User: The target is a bacterial KilA-N DNA-binding domain-containing protein, possibly just one domain of it. Where does a 63-residue minibinder sit on it?

Target sequence: MSPTANEKPPTSPSAPVLLPRIEGRILILRGHKVMIDADLAALYGVPTRRLNEQVKRNRDRFPGDFMFQLDAAEKAEVVANCDHLSKLKFSKTLPYAFTEHGAIQAANVLASPQAVEMGIYVVRAFVRLRELAGVHVLPAWL

Starting binder: MKDEKNKKEYKKAFKKESKKELKKRYKSSKEWYEFLKKIYGENSENLEIVEVSIEALEELINR

The predicted pose of the binder on its target:
């Protein structure tokens, strides 16, 4: 059982694989399309704590239509319906949600090459979902 | 818009970084600006914010 000589490392990320995954991370909370701080931080290549520190340092740039904190009922619903966020049930904190503009602003305050690169895909995901709202296909939501 | 206040906060956040690191952030921010302009148009509020960060990085690089 020998591996063939033509095996290639395939691990380069690509936009066609990432965009559907990013779209799957966009939720509807309070009638807004949003991404939870843990998911956004992971995409931008920083710990959630670092994203939240930068937001706090720049709080005046994150008004309520850019970002809001979940209440306990919202957190419970997200944990119940999103398997990849189930670990949040053990956290004592309430996560933040970022709208499309909030996600853009998060990339701005991080200003890192990864945050900018992934920010392009995050914006494309939000835009695609906005365009699809005029048809009939929407991603699964809370 | 409070562009001068925001620019000061950007410069404060990155003032300890090397010129090499600042130039990488600048290049990425310019690409980000062109993307946002394509999506939201030249008069978008999203561009103003990125313009402020680009100006701050230019000033740090050229200090």
């Amino acid at each position: 059982m020998s591996p063939t000589a033509n095996e290639k490392p395939p691990t380069s990320p690509s936009a066609p694989v990432l965009l559907p995954r990013i779209e799957g991370r966009i939720l509807i909370l309070r009638g807004h399309k949003v991404m939870i701080d843990a998911d956004l931080a992971a995409l931008y290549g920083v710990p959630t704590r670092r994203l939240n520190e930068q937001v706090k340092r720049n709080r005046d740039r994150f008004p309520g239509d850019f970002m809001f904190q979940l209440d306990a009922a919202e957190k419970a619903e997200v944990v119940a319906n999103c398997d990849h966020l189930s670990k949040l049930k053990f956290s004592k904190t309430l996560p933040y949600a970022f709208t499309e503009h909030g996600a853009i602003q998060a990339a701005n305050v991080l200003a890192s090459p990864q945050a900018v690169e992934m920010g392009i895909y995050v914006v494309r995901a939000f835009v695609r979902l906005r365009e699809l709202a005029g048809v009939h296909v929407l991603p699964a939501w809370l | 818009m409070k562009d001068e206040k925001n620019k000061k906060e950007y410069k404060k956040a990155f003032k300890k970084e090397s010129k090499k690191e600042l130039k990488k952030r600048y290049k990425s921010s310019k690409e980000w600006y062109e993307f946002l302009k394509k999506i939201y148009g030249e008069n978008s509020e999203n561009l103003e914010i990125v313009e402020v960060s680009i100006e701050a990085l230019e000033e740090l690089i050229n200090r």

Model: The site is mostly helical. Target I104, A107, V116, G119, I120 and V123 form a nonpolar patch, with polar E100, H101 and N108 nearby. The site also includes the target's F66, a loop at A111 and S112, and a charged stretch from R57 to R61. None of these binders has been made or tested; all structures and outcomes are computed.

User: The first design combines N6->F and W32->L. Binder N6 rests against target R61, while binder W32 covers the nonpolar patch and hydrogen-bonds to target N108. Is it predicted to bind more or less avidly?

Model: Less avidly, it seems, with no reliable bound position in the prediction. Leucine may be too small for the patch, but either substitution could be responsible. The start remains the incumbent, meaning the best design so far.

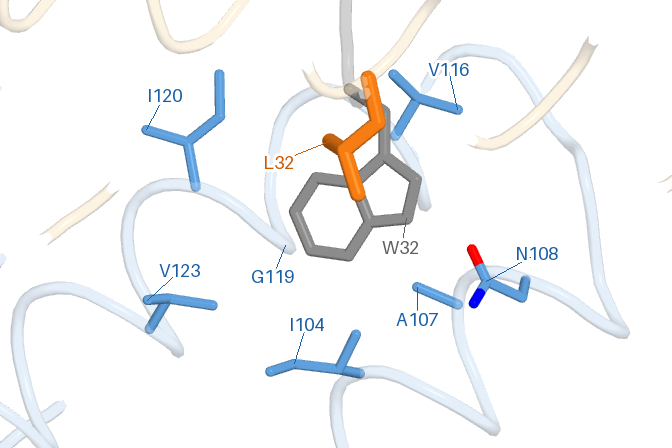
W32->L, with the old side chain gray, the new one orange, and target residues including I104, N108 and I120 blue. In every panel, a dashed line is a polar contact in that particular model; the discussion ignores those that don't recur across predictions.

User: Binder F35, in helix 2, lies against target I120, V123 and R124. Is F35->Y predicted to strengthen or weaken binding?

Model: It is predicted to weaken it, and the binder's placement becomes uncertain. Tyrosine adds only a hydroxyl, which may be costly to bury against a largely nonpolar surface.

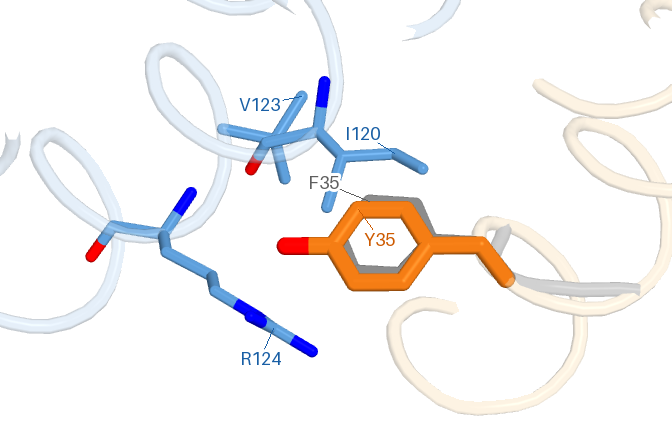
F35->Y laid onto the earlier pose, beside target I120, V123 and R124.

User: Binder R25 hydrogen-bonds to the target backbone at L110 and A111. Binder N46 hydrogen-bonds to target H101 and touches I104. Are R25->V and N46->I expected to make a weaker binder?

Model: Yes, weaker in the prediction, with no dependable pose. Neither new side chain can form hydrogen bonds, a plausible cause, though their effects cannot be separated.

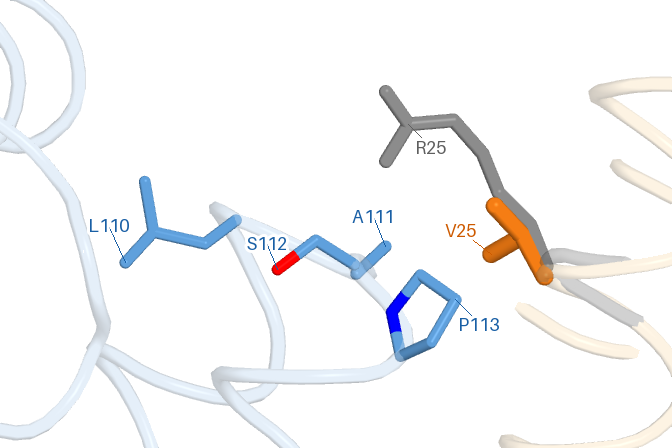
R25->V laid onto the earlier pose, near target L110 through P113.

User: Would R25->K with I49->P make the binder better? The arginine holds that same backbone, and binder I49 contacts target Q105 and N108.

Model: Probably not; it looks worse, and no clear docking emerges. Proline may disrupt the binder's helix 3, and lysine keeps the charge but lacks arginine's forked hydrogen-bonding tip.

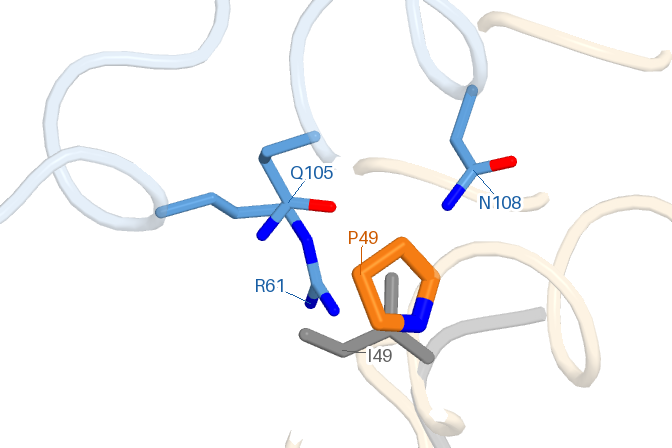
I49->P with target R61, Q105 and N108.

User: With only R25->T, replacing the partner of target L110 and A111, is modelled binding more or less avid?

Model: Less avid, it seems, and the pose is unresolved. Threonine is probably too short to reach the target backbone, which suggests that arginine itself is useful here.

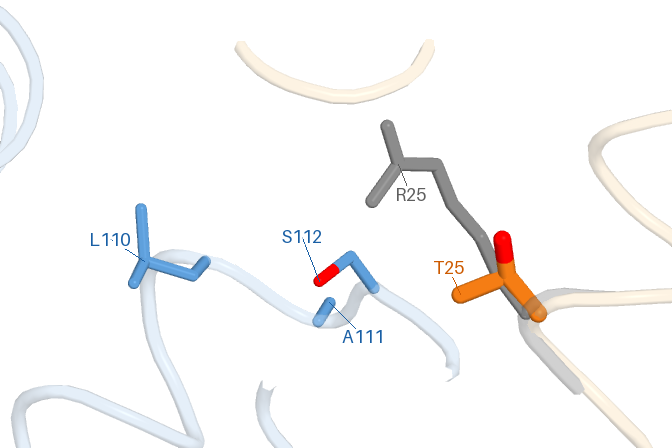
R25->T laid onto the earlier pose, beside target L110, A111 and S112.

User: Binder L36 leans on target I104. Is L36->E predicted to strengthen or weaken binding?

Model: The prediction is weaker binding, without a convincing complex. Pressing a carboxylate against isoleucine likely strips away its water and offers nothing in return.

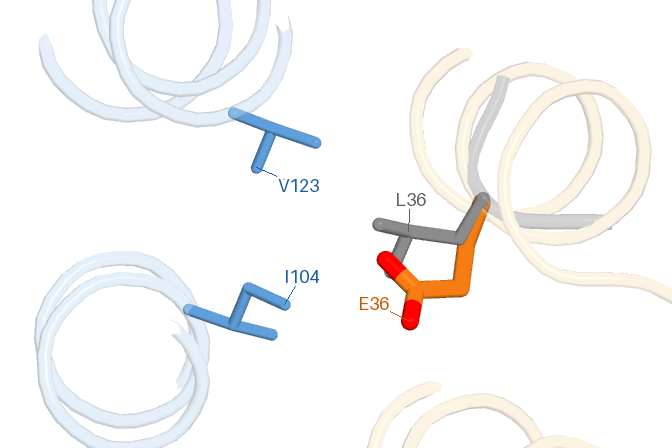
L36->E laid onto the earlier pose, near target I104 and V123.

User: Binder Y10 hydrogen-bonds to the backbone of target N108, and binder N46 meets target H101 and I104. Do Y10->T and N46->Q weaken predicted binding?

Model: No, it is predicted to be stronger, and this design becomes the incumbent. Binder T10 hydrogen-bonds to target R61, while Q46 keeps the old partners and also nestles against target H101. Binder I49 gains target F66, though W32 loses its bond to target N108. Helices 1 and 3 may sit better, but neither substitution earns the credit alone.

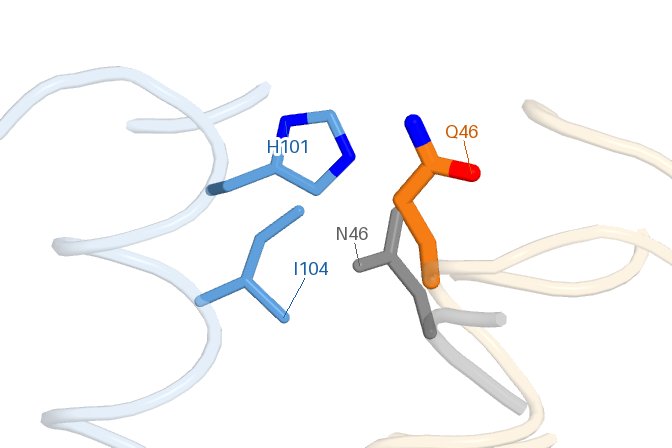
N46->Q with target H101 and I104.

User: Binder W32 still spans the target's nonpolar patch, from I104 to V123. Would W32->A improve the binder?

Model: Probably not; it looks far worse and cannot be placed reliably. Trading an indole ring for a methyl side chain likely hollows out the interface.

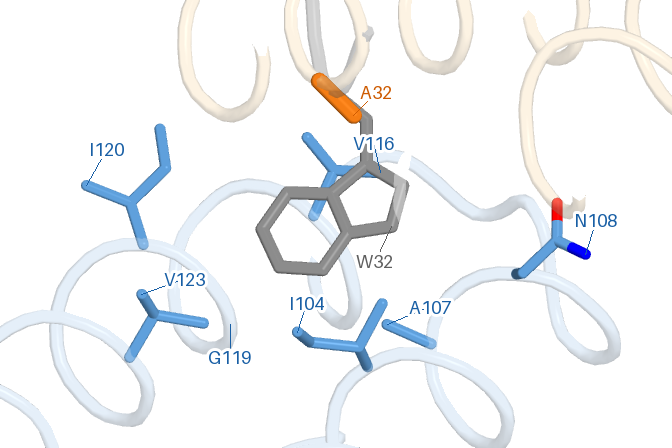
W32->A laid onto the earlier pose, among target residues including I104, A107, V116 and I120.

User: Binder R25 bonds to the target backbone at L110 and A111. Binder Y40 hydrogen-bonds to target E100 and touches I104 and V123. After R25->N and Y40->I, is binding expected to be more or less avid?

Model: Less avid, the prediction suggests, with no settled pose. Isoleucine has no hydroxyl for target E100, and asparagine lacks arginine's reach; either loss might explain it.

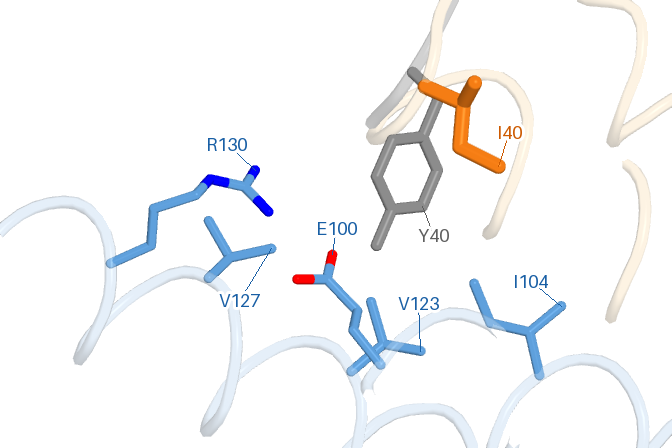
Y40->I laid onto the earlier pose, with target residues including E100, I104 and V123.

User: Binder F14, in helix 1, only grazes target V109, L110 and A111. Is F14->W predicted to strengthen or weaken binding?

Model: It is predicted to strengthen it greatly, so W14 joins the incumbent. The larger ring rests on target V109, probably filling space that phenylalanine leaves open. Elsewhere, binder S29 gains a hydrogen bond to target N108, and binder F35 trades target V123 and R124 for V116.

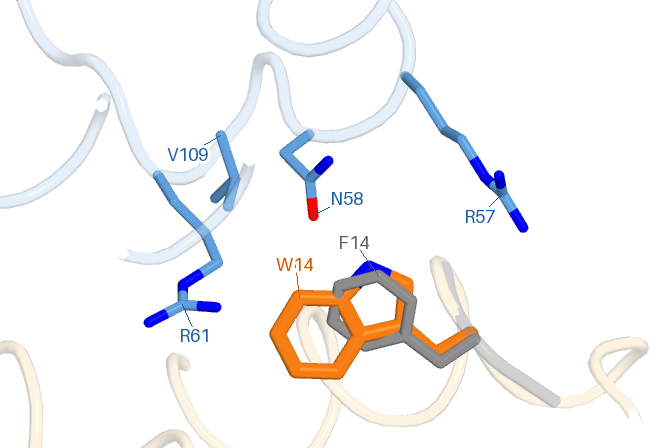
F14->W with the old binder laid onto the new pose, near target R57, N58, R61 and V109.

User: Binder W32 now covers the patch, touches target N108 and bonds to the backbone of I104. Does W32->F make a weaker binder in the prediction?

Model: Yes, it is computed to be weaker. Phenylalanine retains most of the patch but loses the hydrogen bond and its contact with target N108 and V123. Together with the alanine result, this suggests that tryptophan's size, and perhaps its ring NH, matter here.

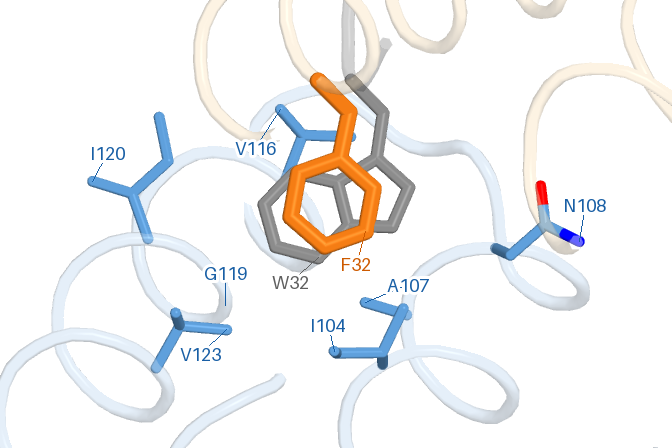
W32->F among target residues including I104, N108, V116 and V123.

User: Binder I39 touches target I120 and V123. Binder I49 contacts target F66, H101, I104 and Q105, and its backbone bonds to R61. Would I39->Q with I49->W be an improvement?

Model: Probably, yes, and both enter the incumbent. Binder Q39 keeps target V123, and W49 keeps target F66, H101, I104 and the R61 bond. In helix 1, binder K5 gains a salt bridge to target D60, N6 meets target R61, and T10 bonds to target N58. The broad ring and those polar links may both help.

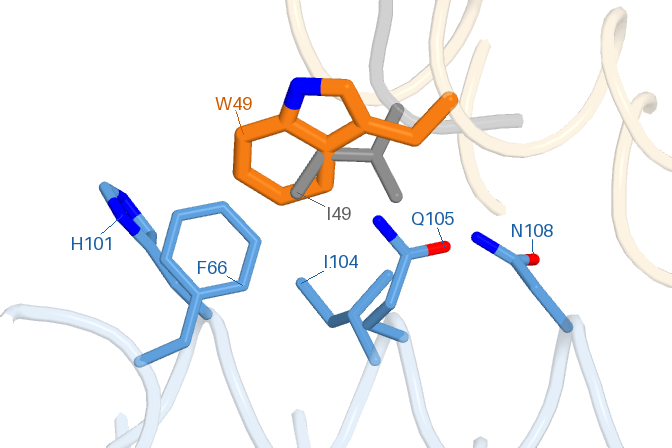
I49->W with target F66, H101, I104, Q105 and N108.

User: Binder K5 pairs with target D60, and binder T10 bonds to target N58 and R61. After K5->R and T10->Y, is predicted binding more or less avid?

Model: Far less avid, by the prediction, and the pose shifts. Binder R5 finds no lasting partner, while Y10 returns to the backbone of target N108 and touches A111. Helix 1 seems to lose its hold on the charged stretch, though either substitution could drive that.

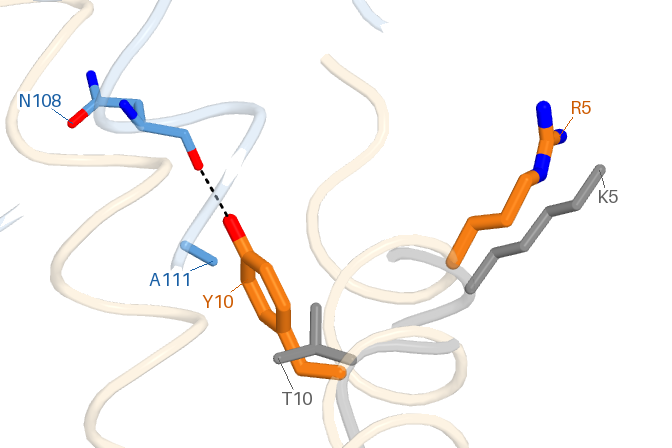
T10->Y and K5->R with the old binder laid onto the new pose, beside target N108 and A111.

User: Binder N6 sits against target R61. Is N6->Q predicted to strengthen or weaken binding?

Model: It is predicted to weaken it sharply. Glutamine makes no stable target contact, the binder moves, and its K5 and T10 lose their links to target D60, N58 and R61. One extra methylene may be enough to upset this closely fitted polar network.

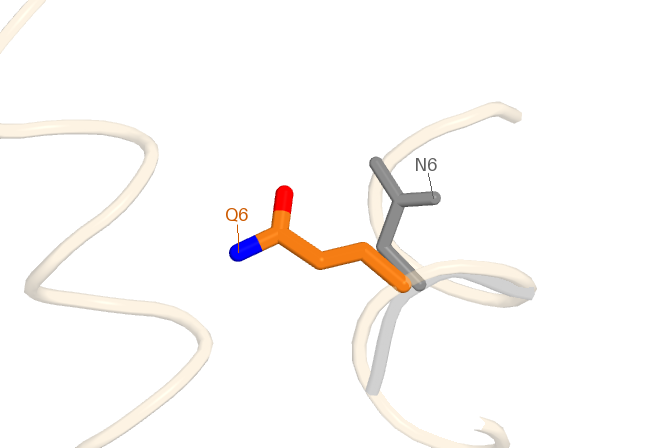
N6->Q with the old binder laid onto the new pose and no target residue close enough to draw.

User: Binder W49 lies against target F66, H101 and I104, and binder V50 against target N108. Are W49->Y and V50->A expected to make a weaker binder?

Model: No, predicted binding is about unchanged, so the incumbent stays. Tyrosine keeps target F66 and the backbone bond to R61, touches Q105 and hydrogen-bonds to H101. Alanine only brushes target N108. Another aromatic ring seems acceptable at 49, although the two substitutions could be offsetting each other.

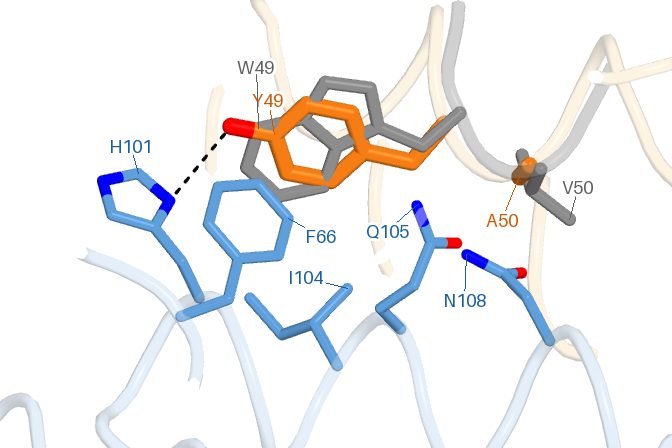
W49->Y and V50->A with target F66, H101, I104, Q105 and N108.

User: In the incumbent, W14 contacts target V109 and A111, and V52 contacts target R61. Would W14->L with V52->A make the binder better?

Model: Probably not; it looks far worse, with no trustworthy bound arrangement. Both substitutions shrink a nonpolar side chain, so lost packing at either position is a likely cause.

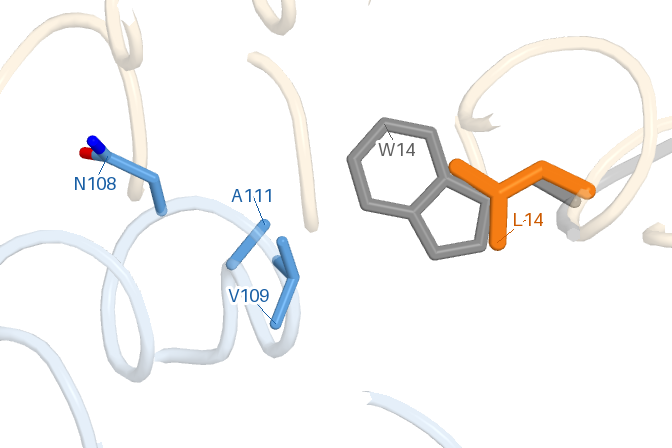
W14->L laid onto the earlier pose, near target N108, V109 and A111.

User: What about W14->L with W49->M, replacing the rings that meet target V109 and A111, and target F66, H101 and I104? Is modelled binding more or less avid?

Model: Much less avid, it seems. Leucine has no persistent target contact, while methionine keeps target F66 and I104 but exchanges H101 for Q105. Leucine probably cannot span the gap that tryptophan fills, though its share of the loss is unknown.

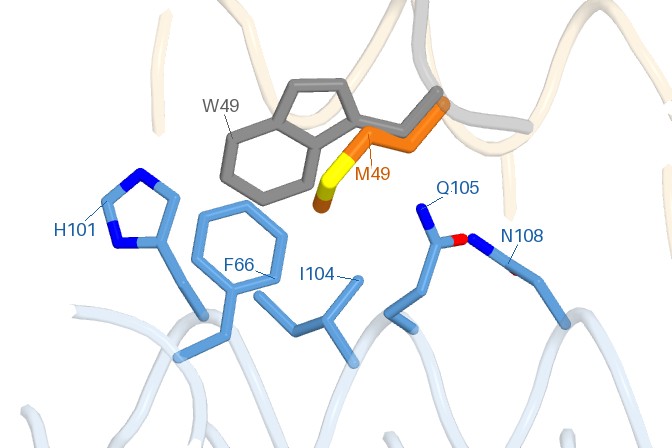
W49->M with target F66, H101, I104, Q105 and N108.

User: Binder K12 has no regular target partner, and binder V52 rests on target R61. Are K12->Q and V52->N predicted to strengthen or weaken binding?

Model: They are predicted to weaken it greatly. Asparagine scarcely reaches target R61, so valine may better suit that arginine's hydrocarbon stem. Little else changes, and the contacts do not explain so large a drop.

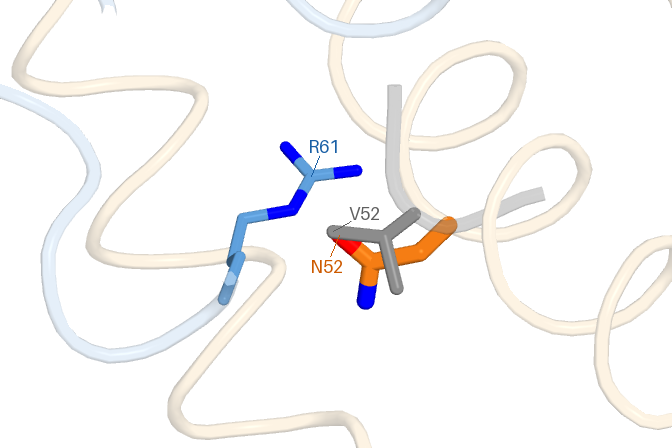
V52->N beside target R61.

User: W49->I alone restores the starting residue where the ring meets target F66, H101 and I104. Is it expected to make a weaker binder?

Model: Yes, far weaker in the prediction. Isoleucine touches target F66 and Q105 but loses H101 and I104. Hydrogen bonds also rearrange, with binder T10 letting go of target N58. This isolates the value of W49 and, with the tyrosine and methionine designs, suggests that a broad aromatic side chain fits best.

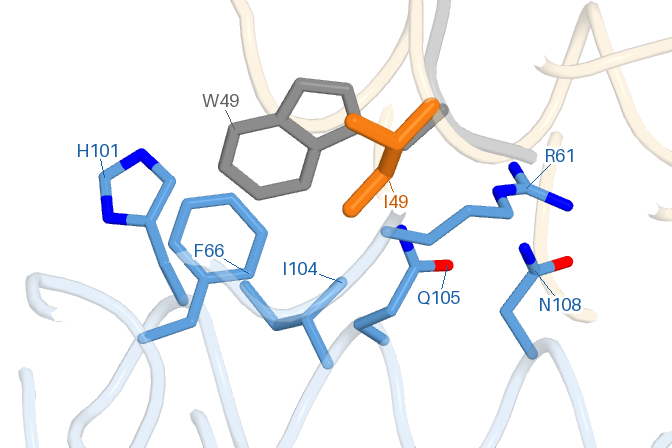
W49->I among target residues including R61, F66, H101 and I104.

User: Which design is best overall?

Model: The incumbent carrying Y10->T, F14->W, I39->Q, N46->Q and I49->W. It is predicted to bind far better than the start, with a confidently modelled interface.

Its sequence: MKDEKNKKETKKAWKKESKKELKKRYKSSKEWYEFLKKQYGENSEQLEWVEVSIEALEELINR

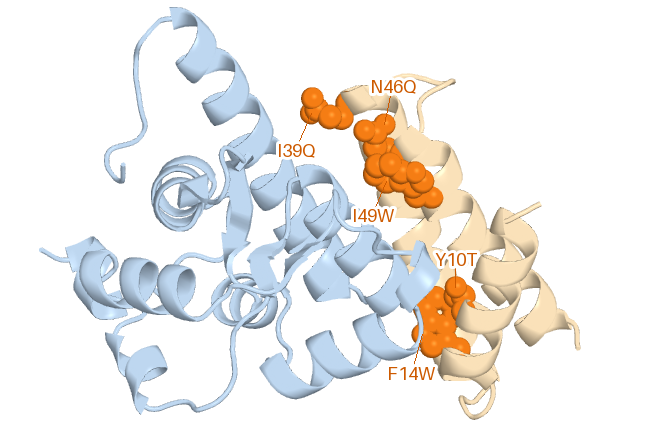
The final complex, with the target pale blue, the binder pale orange and side chains that differ from the start as orange spheres.

User: What does this target want from a binder?

Model: The predictions favor a large aromatic anchor on each binder helix: W14 against target V109 and A111, W32 on the patch around target I104 and I120, and W49, or perhaps tyrosine, against target F66 and H101. Around binder W32, they favor nonpolar F35 and L36, a tyrosine at 40 for target E100, and an arginine at 25 to reach the target backbone at L110.

At the target's charged stretch, they favor binder K5 opposite target D60, short polar N6 and T10 by target R61, and nonpolar V52 against that same arginine. The evidence for binder positions 5, 10, 40 and 52 comes only from paired substitutions.

They disfavor replacing the anchors with much smaller side chains, or even with phenylalanine at 14 or 32. They also argue against shortening binder R25, lengthening N6, adding a hydroxyl at 35 or a negative charge at 36, and probably placing proline in helix 3.